Scientist: The target is a response regulatory domain-containing protein from Cytophagales. Its sequence is MKILYIEDNNINRLVFETLLSPKAEVACAETGPIGLDLAMKECYEIVVIDLNLNDPEMDGFDVIRTLKDDKYDLRCSSKLYALTSYVGTEWEEKCLEAGFDGFFNKPLDPNKILENHQLND

The starting binder is this nanobody: QVQLQESGGGLVQPGGSLRLSCAASGRTIRTDDSFWFRQAPGKEREFVAVADVENGATFYADSVQGRFTVSRDDAKNTVYLQMNSLKPEDTAVYYCAITPSESGGGDDDYWGQGTQVTVSA

A model of the two together, with the target as the first chain:
């Protein structure tokens, strides 16, 4: 199983890799554009997108919008998850409306990502 | 300018306890997420613990869950790692790190120099 994580913060990428590497092949992208380019080159069964990419031209919602565009040619049917420190049902609703398949809070629990993917097969 | 200084490491017997401190200067930790990592000889650096400042949640690597506790004292500008029931496999250099949260200023990561923990009979 291959997972793509789109996150601008170096420590958050390191944490994600450390938590998930025993269970999956992990690739990280430090920007939205890099993440989109990787998603076109390989099949990632799971894409996790930090909502805050600290990029005024492409945040996590811009990334999901692009991935859901009919013109964007993904290599496979990916599950698209949001990851953020924000809490509250309004954020979960915003993520579902944006087209994410799920919403997770930081700090990451790798079992919830993998469990949710298996349930949605 | 911004500095993290770990202390409290040392030699301890199996089953013992240590408390690591990470004193920050040059910025307040009040709006930072805080992390502990460790690196054993011949191994890659691995995640130990995180405290998310936005939601107050903590998370631990499986290998330390139930034995280690991360905490902070904002008045002392210090992050702590309480390590109980120590095992020889906990032997490593321990690093603290901080990064601004969603509401914090800046986007730089800061790392300490590390403190040695040795668990040996």
């Amino acid at each position: 199983m291959k997972i793509l994580y789109i996150e601008d913060n170096n420590i958050n990428r390191l944490v994600f890799e450390t938590l998930l590497s025993p269970k999956a092949e992990v690739a990280c992208a430090e920007t939205g554009p890099i993440g989109l380019d990787l998603a076109m080159k390989e099949c990632y069964e799971i894409v996790v997108i930090d909502l805050n990419l600290n990029d005024p031209e492409m945040d996590g919602f811009d990334v999901i919008r692009t991935l859901k565009d009919d013109k964007y040619d993904l290599r496979c049917s990916s599950k698209l998850y949001a990851l953020t420190s924000y809490v509250g049902t309004e954020w979960e609703e915003k993520c579902l409306e944006a087209g994410f398949d799920g919403f997770f809070n930081k700090p990451l629990d790798p079992n919830k990502i993998l469990e949710n993917h298996q349930l949605n097969d | 300018q911004v500095q993290l200084q770990e202390s409290g490491g040392g030699l301890v017997q199996p089953g013992g306890s240590l408390r690591l401190s990470c004193a920050a200067s040059g910025r307040t930790i009040r709006t930072d997420d805080s992390f502990w990592f460790r690196q054993a000889p011949g191994k890659e650096r691995e995640f130990v613990a995180v405290a998310d400042v936005e939601n107050g949640a903590t998370f631990y690597a499986d290998s330390v869950q139930g034995r280690f506790t991360v905490s902070r004292d904002d008045a002392k500008n210090t992050v702590y790692l309480q390590m109980n029931s120590l095992k020889p496999e906990d032997t490593a250099v321990y690093y603290c790190a901080i990064t601004p949260s969603e509401s914090g200023g800046g986007d730089d990561d800061y790392w300490g120099q590390g403190t040695q923990v040795t668990v040996s009979a």

Where is the site?

Colleague: It spans the target's helix around Ile11 and Val15, and loops around Asn9, Asn54, Ser85 and Pro107. Every structure and outcome here is computed, and nothing is measured. Numbering runs sequentially along each chain, not by an antibody scheme. Each variant is compared with the template, the best design so far.

Scientist: Does F35I+N55W+D109G compromise binding?

Colleague: Yes, severely, in the prediction. The template's CDR1 Phe35 rests on target Ile11 and Val15, its CDR2 Asn55 hydrogen-bonds to the target's Lys106 backbone, and its CDR3 Asp109 bonds to target Asn9 and the Ile11 backbone. The variant has no reliable pose, so the damage can't be apportioned.

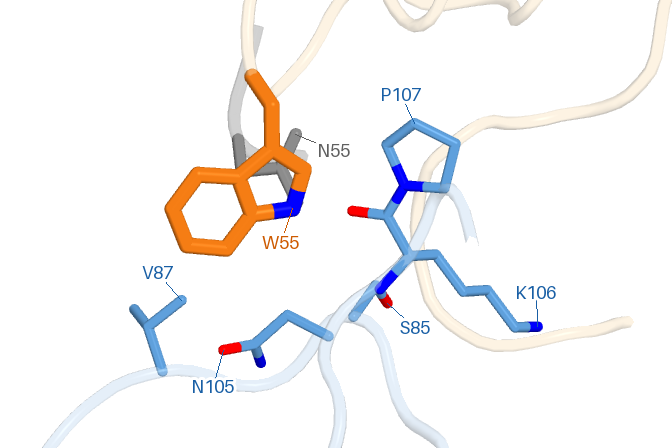
Binder edit N55W near target Ser85, Lys106 and Pro107, with the old side chain gray, the new one orange and target residues blue. Only one of the repeated predictions is pictured each time, with dashes for its possible hydrogen bonds; the discussion ignores those that don't recur across predictions.

Scientist: Is D52F+D109L an improvement?

Colleague: No, a large predicted step backward, with no dependable pose. The binder's Asp52, in CDR2, hydrogen-bonds to target Ser85. Neither new side chain can replace an aspartate's hydrogen bonds, which may explain it.

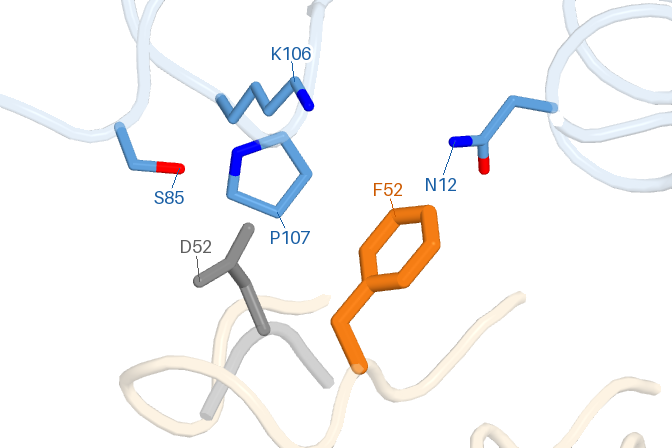
Binder edit D52F near target Ser85, Lys106 and Pro107.

Scientist: Is binding preserved with D52Y+N55R?

Colleague: No, predicted binding is reduced. The pose shifts and both positions lose their hydrogen bonds. The binder's Tyr52 still meets target Pro107, but its Arg55 only grazes that proline, and its Val50 and Phe59 come off it. The longer side chains may not fit.

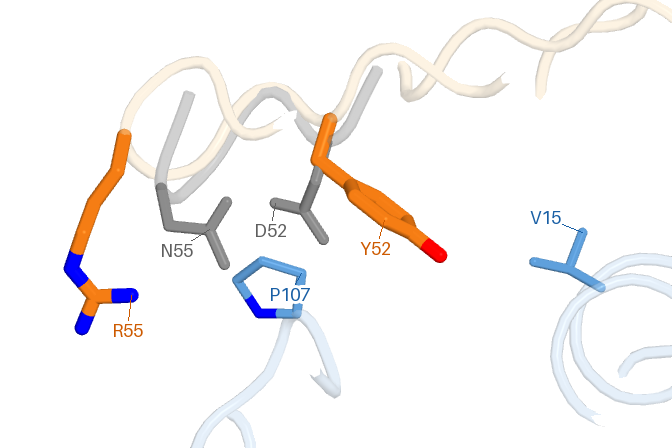
Binder edits D52Y+N55R with target Val15 and Pro107.

Scientist: Can I order D52E+D107N without losing binding?

Colleague: Yes, predicted binding holds steady, though the template stays. The binder's Glu52 gives up target Ser85 and lies against Lys106 and Pro107. Its CDR3 Asn107 gains hydrogen bonds to target Asp8 and Asn9, while its Asp109 loses the Asn9 bond. Gains and losses may cancel.

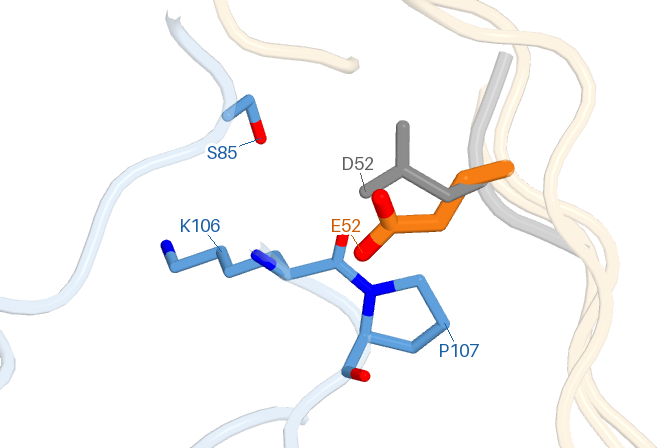
Binder edit D52E near target Ser85, Lys106 and Pro107.

Scientist: How does F35A+D52Q change affinity?

Colleague: It is predicted to lower it sharply. The binder's Ala35 is too short to reach target Ile11 and Val15, and its Gln52 keeps Pro107 but loses the Ser85 bond. Binder Asn55 also releases the target's Lys106 backbone, so both sides of the interface loosen.

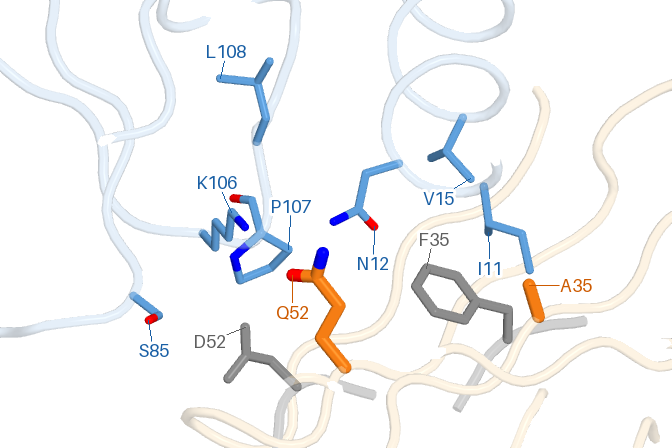
Binder edits F35A+D52Q near target Ile11, Val15, Ser85 and Pro107.

Scientist: Does F35W+E54I+D109T hold on as well as before?

Colleague: Yes, and better in the model, so it becomes the template. The binder's Trp35 covers target Asn12 as well as Ile11 and Val15. Its Ile54, in CDR2, adds target Tyr86 to the Ser85 contact, and its Thr109 trades aspartate's hydrogen bonds for one to target Asn10. Binder Asn55 gains a bond to the target's Ser85 backbone, although framework Phe37 and Phe47 lose some helix contact. Broader nonpolar coverage plausibly helps, but no edit can be credited alone.

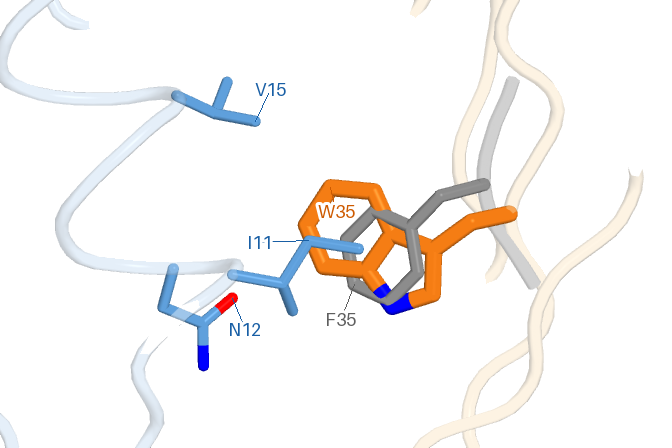
Binder edit F35W with target Ile11, Asn12 and Val15.

Scientist: Does T58S+F59N+S103D compromise binding?

Colleague: Yes, the prediction is weaker. The binder's CDR2 Phe59 spans target Leu19, Pro107, Asp109 and Pro110, whereas Asn59 keeps only Pro107 and adds a bond to the Leu108 backbone. Binder position 58 remains marginal, and CDR3 position 103 swaps a hydrogen bond with target Asn54 for one with Tyr86. Losing the ring's coverage is a likely cost.

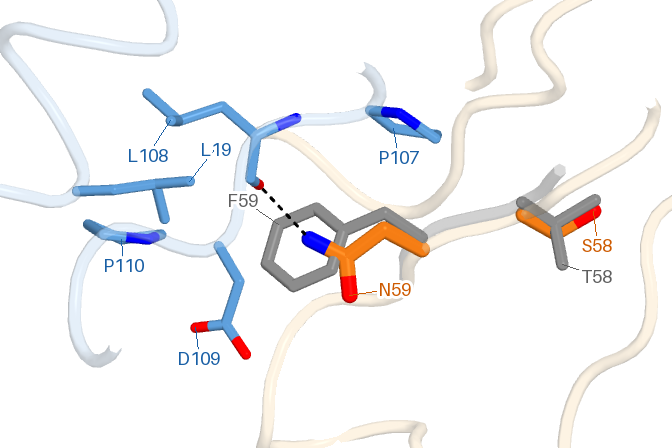
Binder edits F59N+T58S near target Leu19, Pro107, Leu108 and Pro110.

Scientist: Would W35S+N55G+S103G improve on the template?

Colleague: No, it is predicted to be far worse, without a credible pose. It removes the binder's large ring from the target helix and the amide that bonds to the target's Ser85 and Lys106 backbone. Glycine at binder position 103 may also loosen CDR3.

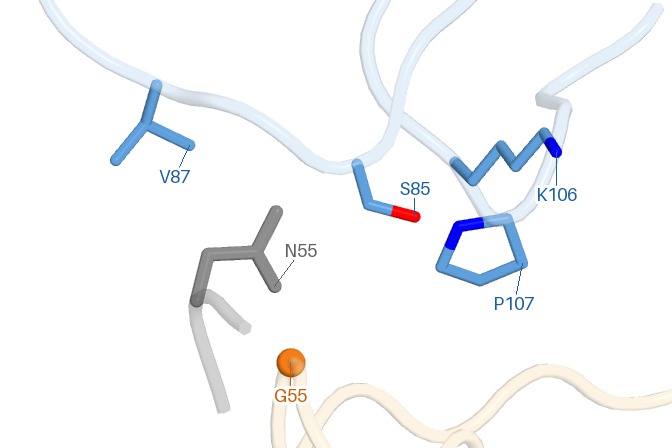
Binder edit N55G near target Ser85, Val87 and Lys106.

Scientist: Is binding preserved with just W35S+N55G?

Colleague: No, predicted binding falls steeply, again with no reliable pose. The pair is enough without S103G, though the two edits' shares remain unknown.

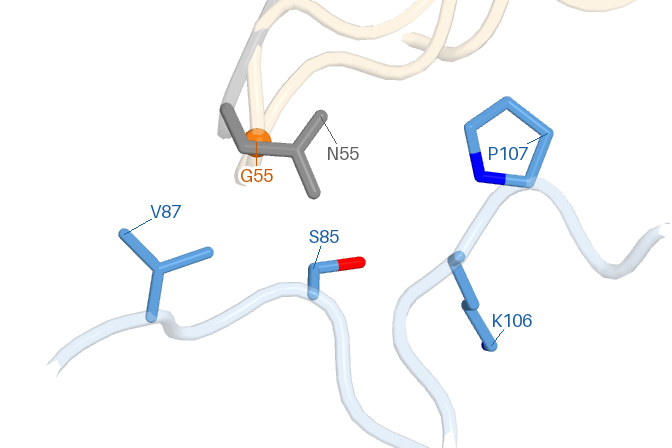
Binder edit N55G beside target Ser85, Lys106 and Pro107.

Scientist: Can I order W35E+G105R without losing binding?

Colleague: No, expect a large drop, and the pose is uncertain. Glutamate would put a charge against the target's nonpolar Ile11 and Val15. Arginine adds bulk to CDR3 where glycine only brushes target Asn54. Either could be responsible.

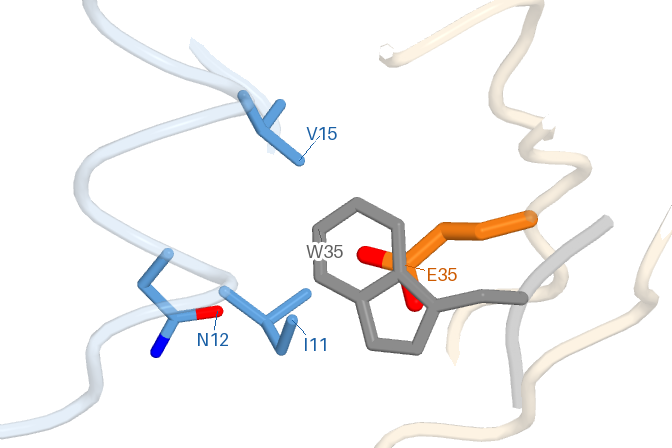
Binder edit W35E near target Ile11, Asn12 and Val15.

Scientist: What does V50G+F59R do to affinity?

Colleague: It lowers predicted affinity greatly. The binder's Arg59 forms a salt bridge with target Asp109 and bonds to the Leu108 backbone, but gives up Leu19 and Pro110. Glycine in CDR2 nearly loses valine's contact with target Pro107. The polar gains apparently can't repay the lost packing.

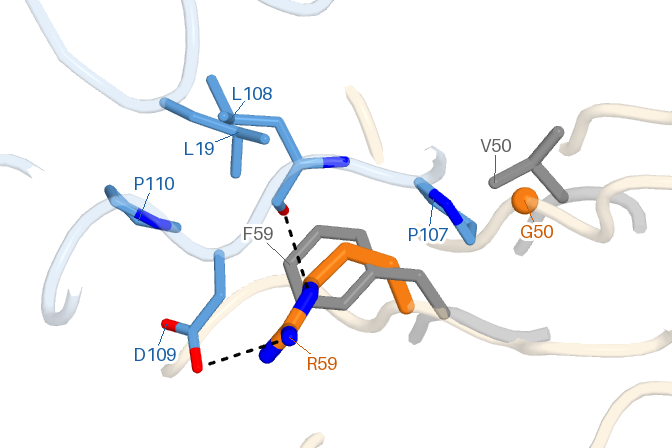
Binder edits F59R+V50G near target Leu19, Pro107, Leu108 and Asp109.

Scientist: Does W35S+D52Y+I54E still hold on as well?

Colleague: No, far less well in the model, and the pose moves. The binder's Ser35 scarcely reaches target Ile11, its Tyr52 keeps Pro107 but loses Ser85 and Lys106, and its Glu54 leaves Tyr86. The framework regains some helix contact, seemingly too little to compensate.

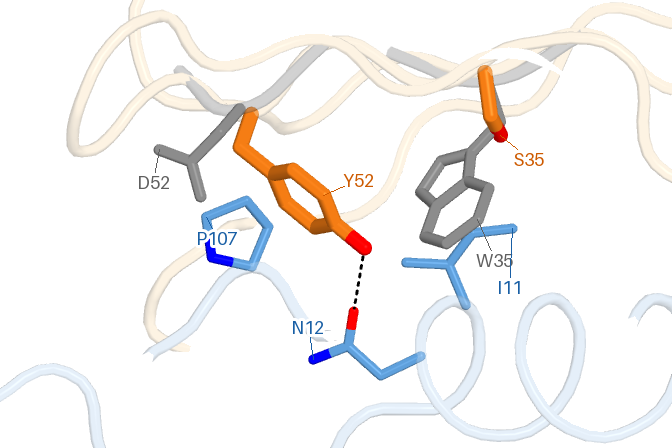
Binder edits D52Y+W35S with target Ile11, Asn12 and Pro107.

Scientist: Does D52R+T99A compromise binding?

Colleague: Yes, heavily, by prediction, and no trustworthy pose emerges. Arginine replaces the binder's short, acidic partner for target Ser85 with a long cation near target Lys106, so crowding or repulsion is plausible. The binder's CDR3 Thr99 only skims target Asn9 and Ile11, but its edit isn't tested separately.

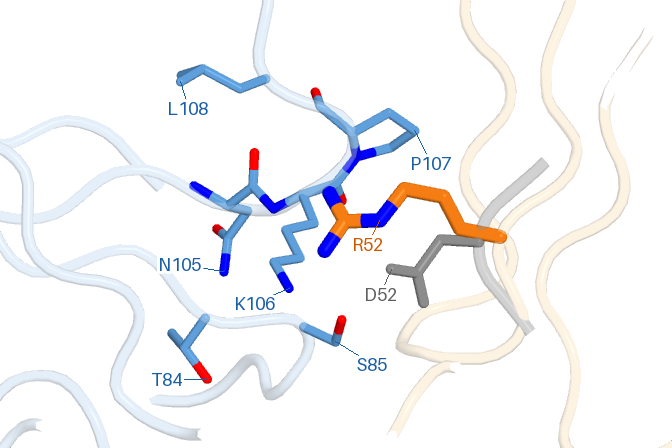
Binder edit D52R near target Ser85, Lys106 and Pro107.

Scientist: Is D107K+T109S an improvement?

Colleague: Yes, a predicted improvement, and it becomes the template. The binder's Asp107 sits loosely by target Asp8, Asn9 and Asn10, whereas its Lys107 rests on target Asn54. Its Ser109 keeps the target Asn10 bond and Ile11 contact and adds a bond to Asn9. Binder Glu102 also gains bonds to target Thr84 and the Ser85 backbone. Removing an acid near target Asp8 may help, but the edits' contributions can't be separated.

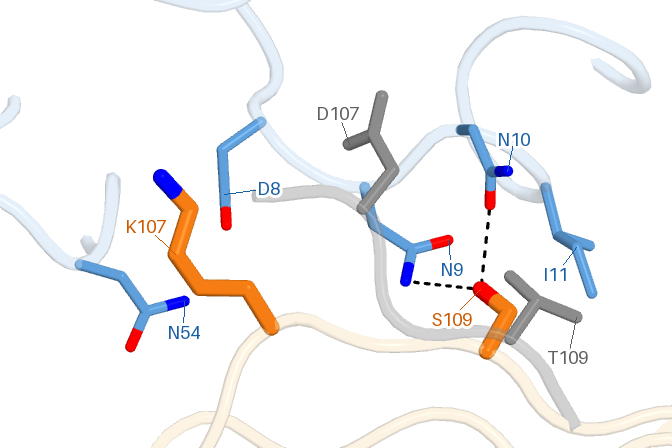
Binder edits D107K+T109S with target Asp8, Asn9, Asn10, Ile11 and Asn54.

Scientist: Is binding preserved with F59I+G106S?

Colleague: No, it is much reduced in the prediction. The binder's Ile59 keeps target Pro107 and Asp109 and trades Leu19 for Leu108, while its CDR3 Ser106 loses glycine's faint contact with target Asn54. Such small contact changes don't explain so large a drop.

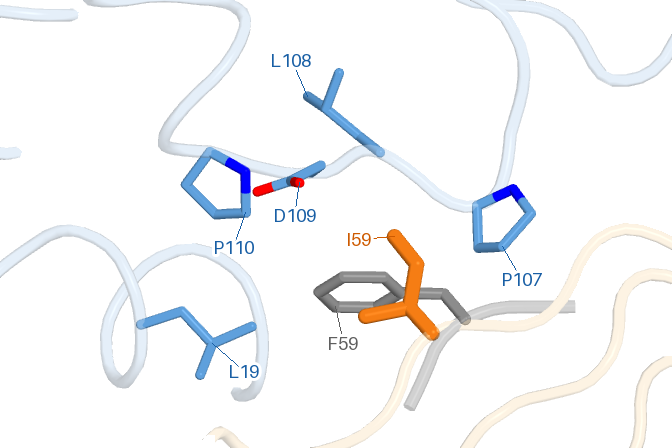
Binder edit F59I near target Leu19, Pro107, Leu108 and Asp109.

Scientist: Can I order W35S+N55G+G106S without losing binding?

Colleague: No, binding is expected to drop sharply, with no settled pose. The template's revised CDR3 doesn't appear to make up for removing the tryptophan and asparagine, so this says little about G106S.

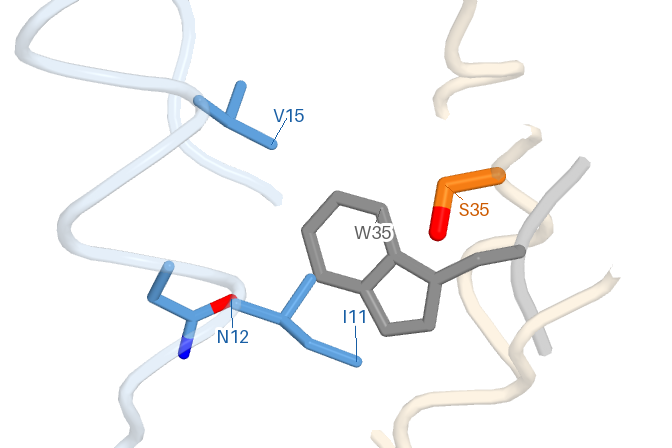
Binder edit W35S near target Ile11, Asn12 and Val15.

Scientist: How does F59W+A97K change affinity?

Colleague: Predicted affinity falls a long way, and the pose is unresolved. Tryptophan may be too large for the binder's Phe59 spot by target Leu19 and Pro107. Lysine brings bulk and charge to the base of CDR3, where alanine just reaches target Ile11. Either might disrupt the fit.

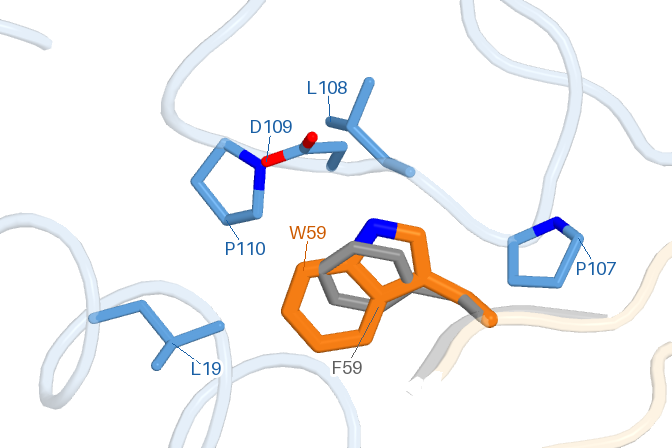
Binder edit F59W near target Leu19, Pro107 and Asp109.

Scientist: Which design comes out best overall?

Colleague: The one carrying F35W+E54I+D107K+D109S, with a confidently modelled interface and far better predicted binding than the start: QVQLQESGGGLVQPGGSLRLSCAASGRTIRTDDSWWFRQAPGKEREFVAVADVINGATFYADSVQGRFTVSRDDAKNTVYLQMNSLKPEDTAVYYCAITPSESGGGKDSYWGQGTQVTVSA

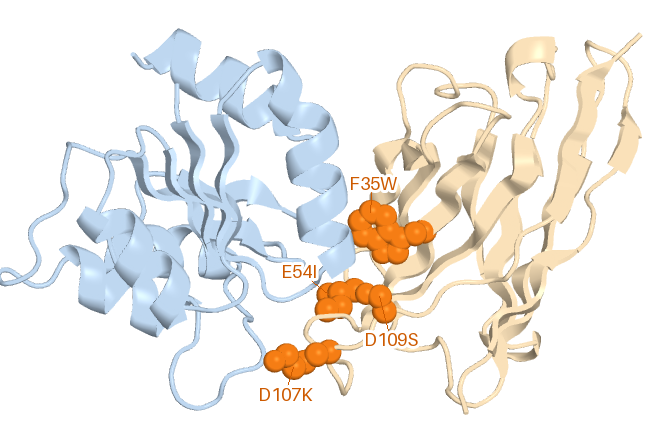
The final complex, with the target pale blue, the binder pale orange and side chains that differ from the start as orange spheres.

Scientist: So what does this target want from a binder?

Colleague: The predictions favor nonpolar cover on two patches. The target's Ile11 and Val15 suit a large aromatic at binder position 35, supported by framework Phe37, Phe47 and Trp111. The target's Pro107 suits binder Val50 and Phe59, the latter also reaching target Leu19.

Around those patches, they favor short polar side chains: binder Asp52 for target Ser85, binder Asn55 for the target's Ser85 and Lys106 backbone, and binder Ser109 for target Asn9 and Asn10. Glutamate at binder position 52 is tolerated alongside D107N. The best design also sets its Ile54 against target Tyr86, its Lys107 against target Asn54, and its Glu102 against target Thr84.

They disfavor variants with small or charged residues at binder position 35, aromatics or arginine at 52, or replacements for Asn55 or Phe59. Since every variant combines edits, these preferences are inferences.